Biochemist: The target is the archaeal 50S ribosomal protein L14e: MAAIEPGRVCYKTRGREAGKKVVVLELQNLYATVVGKGGKKEKCNIRHLFPLKEKIDVNVPVEEIIKKL

The starting antibody Fv, numbered sequentially along its heavy (H:) and light (L:) chains, is: VH: EVQLQQSGAELVRPGASVKLSCKASGYPLNRIQIHWVKQTPVHGLEWIGAISLRKGVAVYNQKFKGKATLTADISSTTAYMELRSLTSEDSAVYFCISKSYSYGLEYWGQGTTLTVSS VL: DIVMTQSPSSLAVSAGEKVTLSCKSSQSLLSDDGKSNSVAWYQQKPGLSPTLLIYWASDRYSGVPDRFTGSGSGTDFTLTITSVQAEDLAVYYCKQGDLSPTFGGGTKLEIK

Backbone model:
Amino acid sequence: MAAIEPGRVCYKTRGREAGKKVVVLELQNLYATVVGKGGKKEKCNIRHLFPLKEKIDVNVPVEEIIKKL
Amino acid sequence: EVQLQQSGAELVRPGASVKLSCKASGYPLNRIQIHWVKQTPVHGLEWIGAISLRKGVAVYNQKFKGKATLTADISSTTAYMELRSLTSEDSAVYFCISKSYSYGLEYWGQGTTLTVSS
Amino acid sequence: DIVMTQSPSSLAVSAGEKVTLSCKSSQSLLSDDGKSNSVAWYQQKPGLSPTLLIYWASDRYSGVPDRFTGSGSGTDFTLTITSVQAEDLAVYYCKQGDLSPTFGGGTKLEIK
Repeated sequence: MAAIEPGRVCYKTRGREAGKKVVVLELQNLYATVVGKGGKKEKCNIRHLFPLKEKIDVNVPVEEIIKKL
Repeated sequence: EVQLQQSGAELVRPGASVKLSCKASGYPLNRIQIHWVKQTPVHGLEWIGAISLRKGVAVYNQKFKGKATLTADISSTTAYMELRSLTSEDSAVYFCISKSYSYGLEYWGQGTTLTVSS
Repeated sequence: DIVMTQSPSSLAVSAGEKVTLSCKSSQSLLSDDGKSNSVAWYQQKPGLSPTLLIYWASDRYSGVPDRFTGSGSGTDFTLTITSVQAEDLAVYYCKQGDLSPTFGGGTKLEIK
């Protein structure tokens, strides 16, 4: 199973946004900062993310990152 | 501890260009973005843009496209902002900010005062 | 662009008093899952660079005294300072932290 780490593409698993594709920007304790296509950053519990095989480069500004989703 | 050291105050004439620097030092800065912010009494704080220090990829506030150019030199861990065709409207304090995507790692430089004499 | 409107523009209070500073956004800053707002508060003391106080609307940055409390959601956000101290003399800025971040105009806090 793929690790939850910066650059990891995930599905969200909880709430009405379940199934939304996001990318992990950074981890802090039990939370991740994630971003979806819309460019809004979200504070998300790591347990509520399902990691996919896809990983994208997050060492660029977020505007470039969301183009790859 | 991460520190940002900005270049000293600048006094320049209208029409000239200036290149401001922001040197990062401290622990490894793998995913650090350097943001630039302009401060004036009239407009307060305005975001100019950001650059990936490691990759040199920049993005800009549309208002500052054509005015500002951001570059980076990873070997010296220094970000630069060039401001061209200076006018009195460009007189301001300019801050650089190193930050990751979480707010747990955010550091501000001391600011550089730019004065454009008319 | 998302406009951040702060009020009041300035105020003066006595040490020990409670103050509440307002920041309103022109658009909802609530995340799509309804659980977070990318809003930060900064303190800028005279002659110094801004420093981060609050992020995610209500999380205190490391080392910030607990008399500073951020709250709010959607379009309405507040910074509350309980028992204001002399060293709290500053301009306070809010910021939305999404694409093309924008700052409020600031609130100047003076201590009588």

Structural biologist: Every structure and outcome here comes from computation, not measurement.

Biochemist: What does H:Y101→T + L:S36→A do?

Structural biologist: Predicted affinity is far lower. H:Y101 in CDR-H3 lies against target L25 and V58 and hydrogen-bonds to the target's backbone, while L:S36 in CDR-L1 bonds to the backbone of target K43. The mutant has no reliable pose, so its contacts are unknown. The starting design remains the baseline.

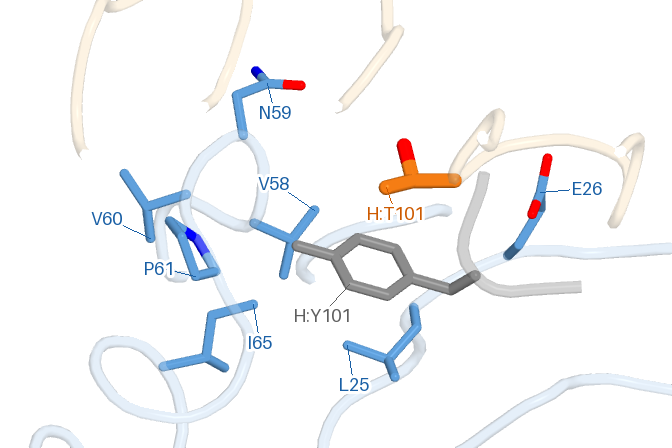
H:Y101→T overlaid on the baseline pose near target L25, E26 and V58, with old side chains gray, new ones orange and target residues blue. Here and below, any dashes link polar atoms that lie close in one sampled model; the discussion ignores those that don't recur across predictions.

Biochemist: And H:R54→L + L:L30→I + L:D98→E?

Structural biologist: Predicted affinity hardly moves, so the baseline stays. Neither residue at H:54 in CDR-H2 steadily touches the target, and L:30 in CDR-L1 still bonds to target K40 through its own backbone. In CDR-L3, the longer L:E98 drops a hydrogen bond to target K41 at no evident net cost.

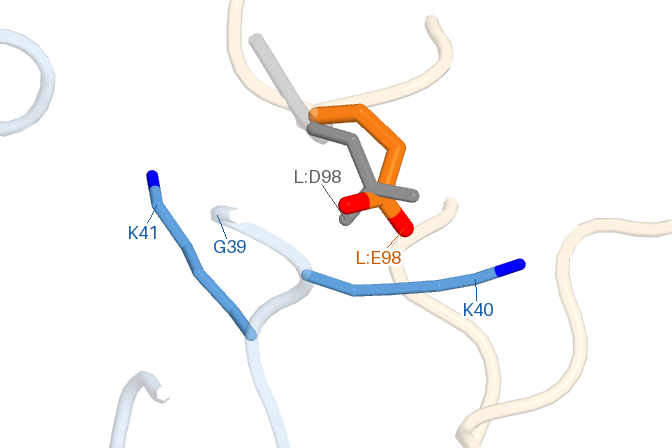
L:D98→E beside target G39, K40 and K41.

Biochemist: How about H:S100→T + L:G97→D + L:D98→N?

Structural biologist: That is predicted to stabilize the complex, and it becomes the baseline. H:T100 in CDR-H3 keeps the hydrogen bond to target E26 and adds packing. L:D97 in CDR-L3 gains a salt bridge and a backbone hydrogen bond with target K41, which glycine only grazed. L:N98 preserves the aspartate's contacts. Either gain could explain the result.

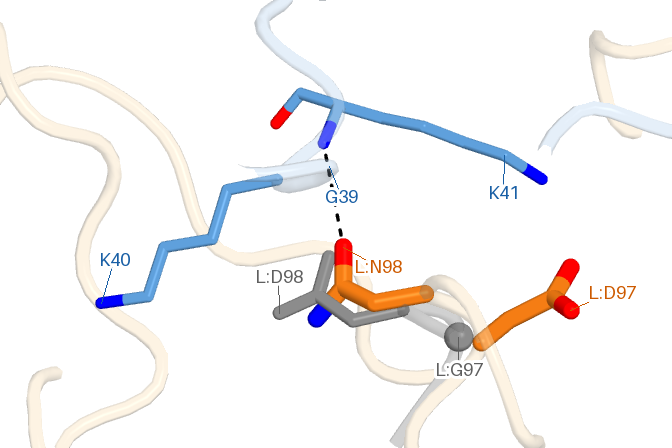
L:G97→D and L:D98→N beside target K40 and K41.

Biochemist: What happens with L:D32→H + L:D59→N?

Structural biologist: It is computed to be unfavorable. L:D32 in CDR-L1 loses its salt bridge to target K20, L:D59 in CDR-L2 loses its bridge to K43, and the unedited L:D33 lets go of K12. These losses probably outweigh removing an acid from beside target E17 and E42.

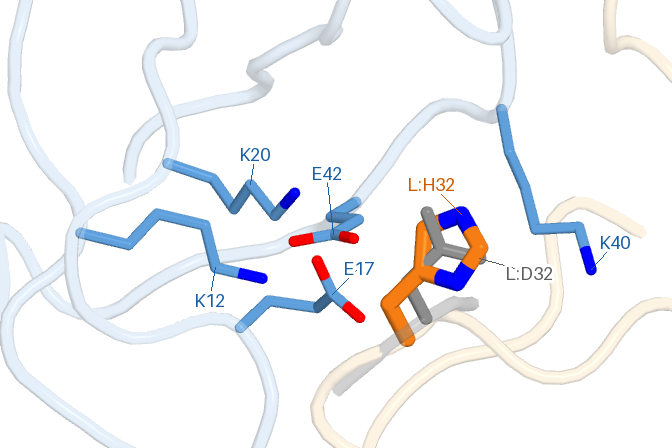
L:D32→H near target E17, K20 and E42.

Biochemist: And H:R31→H + L:L99→F?

Structural biologist: Predicted affinity is about level, and the baseline stands. H:31 in CDR-H1 loses touch with target P6 and N59. In CDR-L3, phenylalanine keeps target V62 but trades G39, E63 and I66 for L25, V35 and K41. The pose shifts, breaking the bridge from H:K55 to target D57, so gains and losses may cancel.

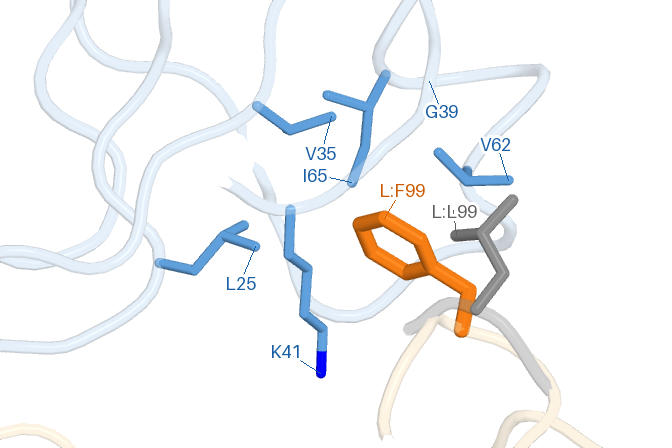
L:L99→F near target L25, V35 and V62, with the old binder overlaid on the new pose.

Biochemist: What about H:Y101→I + L:L29→A?

Structural biologist: The pair is computed to be roughly neutral and is not kept. Isoleucine loses tyrosine's hydrogen bonds to the backbone of target V58 and V60, but packs against L25 and V58 and retains the backbone bond to E26. Those hydroxyl bonds thus seem dispensable here. L:29 in CDR-L1 only brushes target K40 either way.

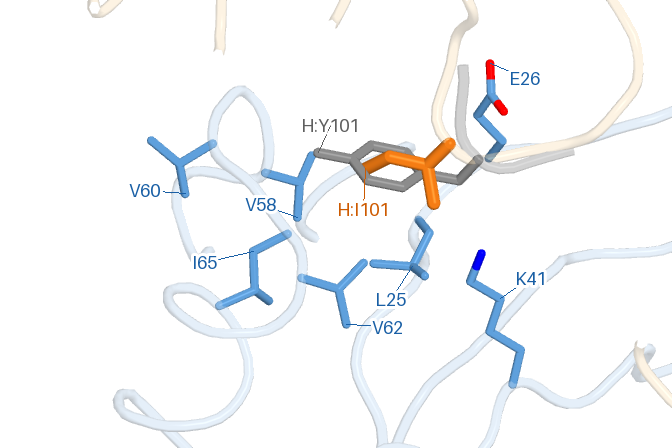
H:Y101→I among target L25, E26, V58 and V60.

Biochemist: How does H:T100→K + L:L30→Q + L:D33→Y fare?

Structural biologist: Predicted affinity is essentially unchanged, as is the baseline. H:K100 touches target E26 without the hydrogen bond, and L:Q30 keeps the backbone bond to K40. L:Y33 in CDR-L1 gives up the bridge to target K12 and rests against E17 and K20. Removing an acid near target E42 may compensate.

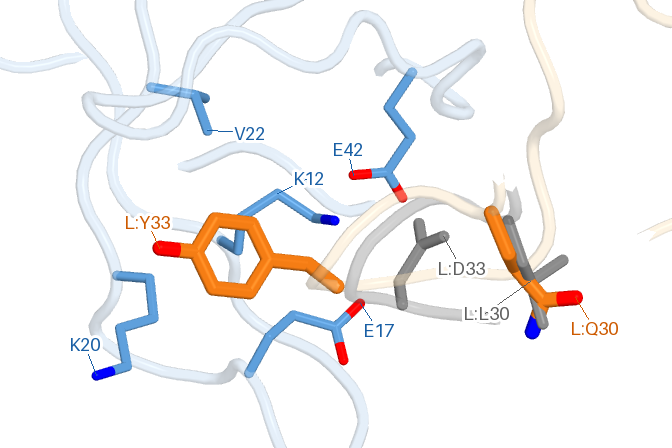
L:D33→Y and L:L30→Q, with target K12, E17, K20 and E42.

Biochemist: And H:S52→V + L:L30→W + L:W56→N?

Structural biologist: This is predicted to destabilize the complex severely. L:W56 in CDR-L2 covers target T33 and K41 through K43, whereas asparagine makes no lasting contact. H:V52 in CDR-H2 swaps a hydrogen bond to target N59 for packing, and L:W30 keeps its backbone bond. Losing the broad ring at L:56 is the likeliest cause, though it is not isolated.

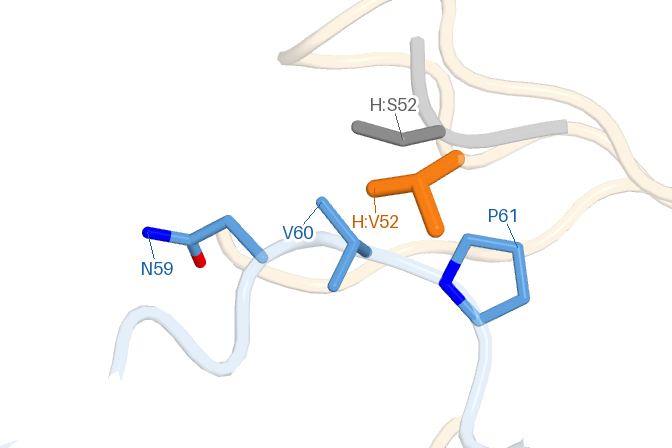
H:S52→V beside target N59, V60 and P61.

Biochemist: What comes of H:V59→I + H:Y101→V + L:S28→L?

Structural biologist: Predicted affinity is lower. H:I59 in CDR-H2 and L:L28 in CDR-L1 preserve the earlier contacts, but H:V101 holds only target L25. Both it and H:S102 lose their backbone bonds to target E26, suggesting that valine seats the loop poorly.

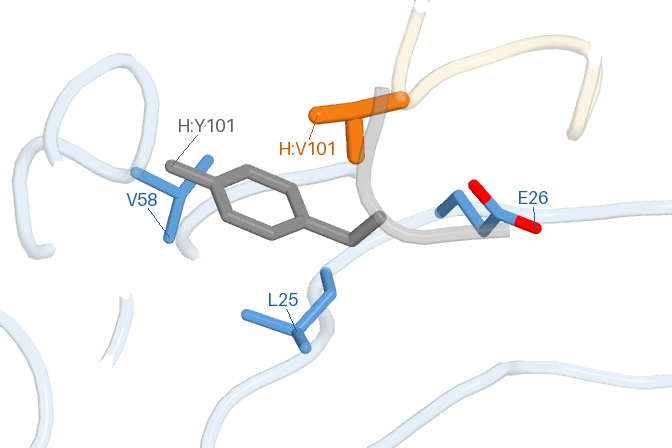
H:Y101→V near target L25, E26 and V58, with the old binder overlaid on the new pose.

Biochemist: And L:D33→K + L:D59→W?

Structural biologist: That is computed to be strongly unfavorable. The salt bridges to target K12 and K43 both vanish. L:K33 lies against target R14 and G15, and L:W59 merely leans on K43. Positive charge probably suits this lysine- and arginine-bearing surface poorly.

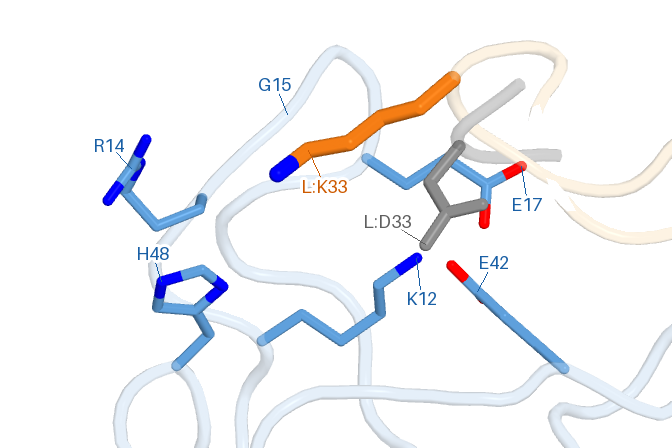
L:D33→K near target K12, R14 and G15.

Biochemist: What about H:K99→E + L:D97→S?

Structural biologist: Predicted affinity stays about the same, so neither edit is kept. L:S97 loses both bonds to target K41, while H:99 in CDR-H3, previously without steady contact, now forms a salt bridge to it. Apparently either chain can supply that lysine's partner.

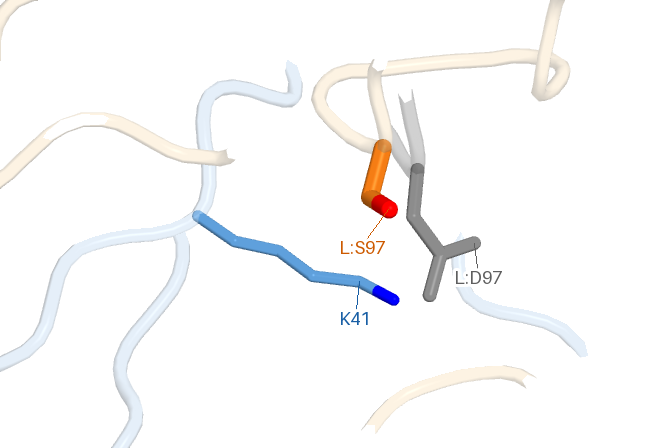
L:D97→S beside target K41.

Biochemist: And H:Q33→Y + L:D59→G?

Structural biologist: The mutant is predicted to destabilize the complex. Where glutamine in CDR-H1 barely reached, tyrosine packs along target N59 to P61 and bonds to the backbone of V58 and V60. However, L:G59 abandons target K43, and H:S102 loses a hydrogen bond to E26. These losses could mask a useful tyrosine.

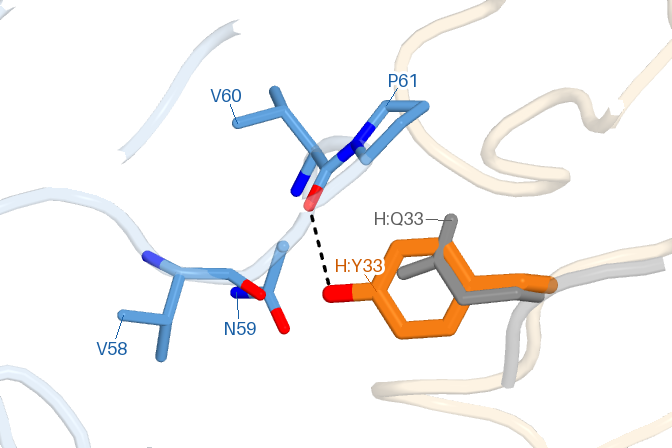
H:Q33→Y along target V58 to P61.

Biochemist: What does L:S38→A + L:S100→H give?

Structural biologist: Predicted affinity is higher, making this the new baseline. Histidine in CDR-L3 hydrogen-bonds to E63 in a target helix, where serine had no steady contact. L:38 in CDR-L1 only skims target K41 before and after, so the histidine is the more plausible contributor.

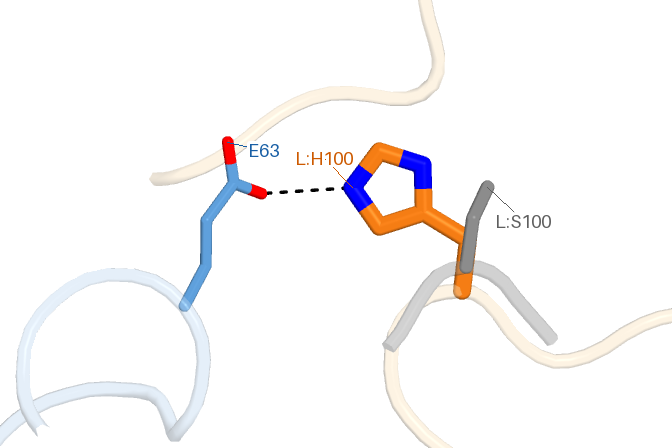
L:S100→H beside target E63.

Biochemist: And H:A50→L + L:S31→D + L:G34→Y?

Structural biologist: Predicted affinity falls steeply. H:L50 in CDR-H2 gains packing on target P61, and L:Y34 in CDR-L1 reaches C44. But L:D31 puts negative charge against target E42, already near L:D32 and L:D33. Repulsion is a reasonable suspect, although the bulkier residues may contribute.

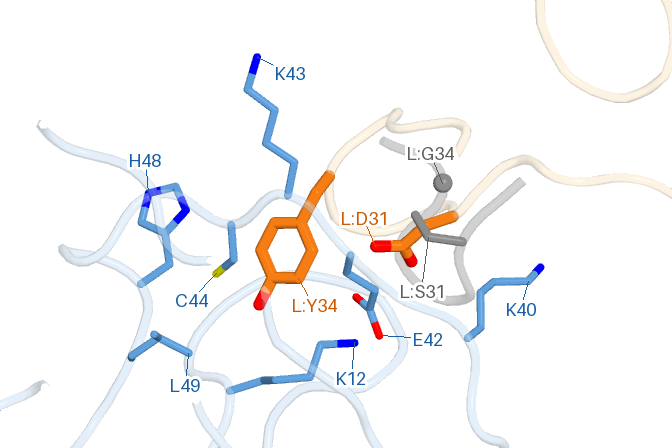
L:S31→D and L:G34→Y near target E42 and C44.

Biochemist: How about L:S28→H + L:S36→T + L:D59→P?

Structural biologist: The combination is computed to be unfavorable. L:H28 keeps the backbone bond to target K40, but L:T36 moves its hydrogen bond from the backbone of K43 to that of K41, and L:P59 loses the salt bridge. A weaker hold on target K43 may be responsible.

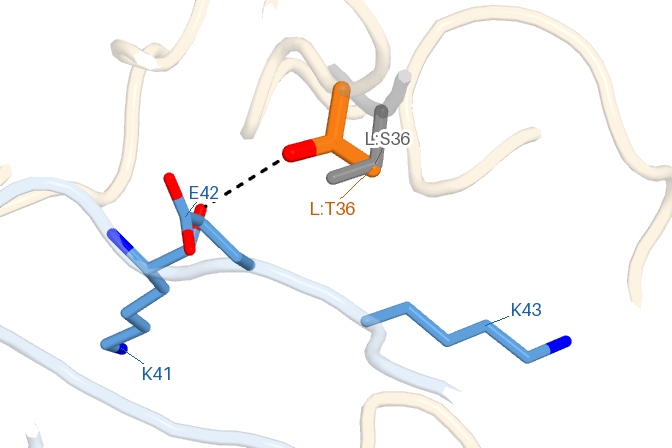
L:S36→T beside target K41, E42 and K43.

Biochemist: And H:Y101→M + L:S36→G?

Structural biologist: Predicted affinity drops. Methionine touches only target L25, without tyrosine's hydrogen bonds or its packing against V62 and I65, and glycine loses target K43. Either loss could account for it.

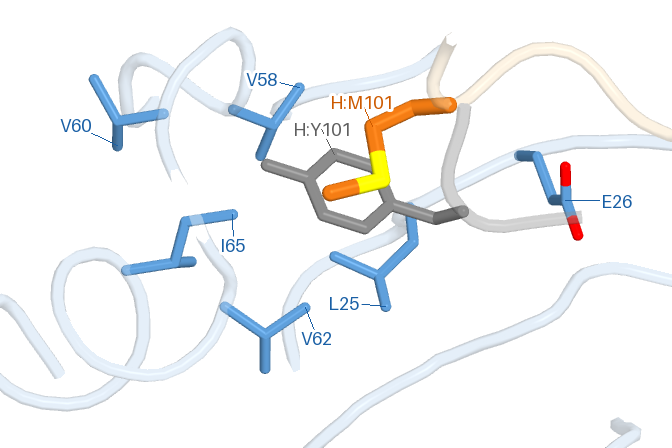
H:Y101→M near target L25, V62 and I65, with the old binder overlaid on the new pose.

Biochemist: What about H:Q33→L + L:D97→G?

Structural biologist: It is computed to be about neutral, and the baseline holds. Leucine packs against target V60 and P61, as glutamine now does. L:G97 keeps the backbone bond to target K41 without the salt bridge, so that bridge may not be essential.

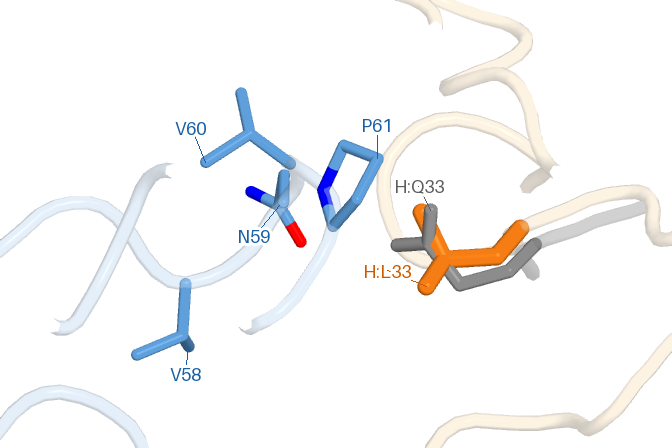
H:Q33→L beside target V60 and P61.

Biochemist: Which design is best overall?

Structural biologist: The one carrying H:S100→T + L:S38→A + L:G97→D + L:D98→N + L:S100→H, with a confidently modelled interface and far higher predicted affinity than the start: VH: EVQLQQSGAELVRPGASVKLSCKASGYPLNRIQIHWVKQTPVHGLEWIGAISLRKGVAVYNQKFKGKATLTADISSTTAYMELRSLTSEDSAVYFCISKTYSYGLEYWGQGTTLTVSS VL: DIVMTQSPSSLAVSAGEKVTLSCKSSQSLLSDDGKSNAVAWYQQKPGLSPTLLIYWASDRYSGVPDRFTGSGSGTDFTLTITSVQAEDLAVYYCKQDNLHPTFGGGTKLEIK

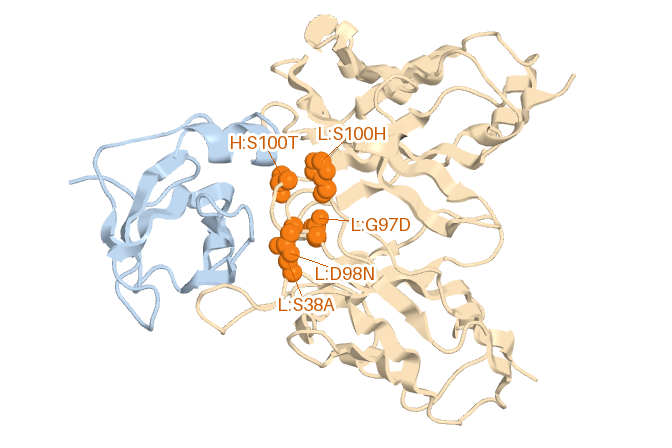
The final complex, with the target pale blue, the binder pale orange and changed side chains as orange spheres.

Biochemist: So what does this target want from a binder?

Structural biologist: Edits came in groups, so individual roles are inferred. Around target K41 to K43, the predictions favor a broad aromatic at L:W56, a small hydroxyl at L:S36 and an acid at L:D59. Every mutant changing one of these has lower predicted affinity. An acid facing target K41 fits but appears optional.

They also favor hydrogen bonding to target E26 from H:T100 and H:S102, and to E63 from L:H100. H:101 suits tyrosine, or isoleucine, packed against target L25 with its backbone bonded to E26. Hydrophobic L:L99 covers target V62, while L:28 and L:30 bond through their backbones and keep that contact with varied side chains.

The predictions argue against threonine, valine or methionine at H:101, lysine at L:33, and another acid at L:31 beside target E42.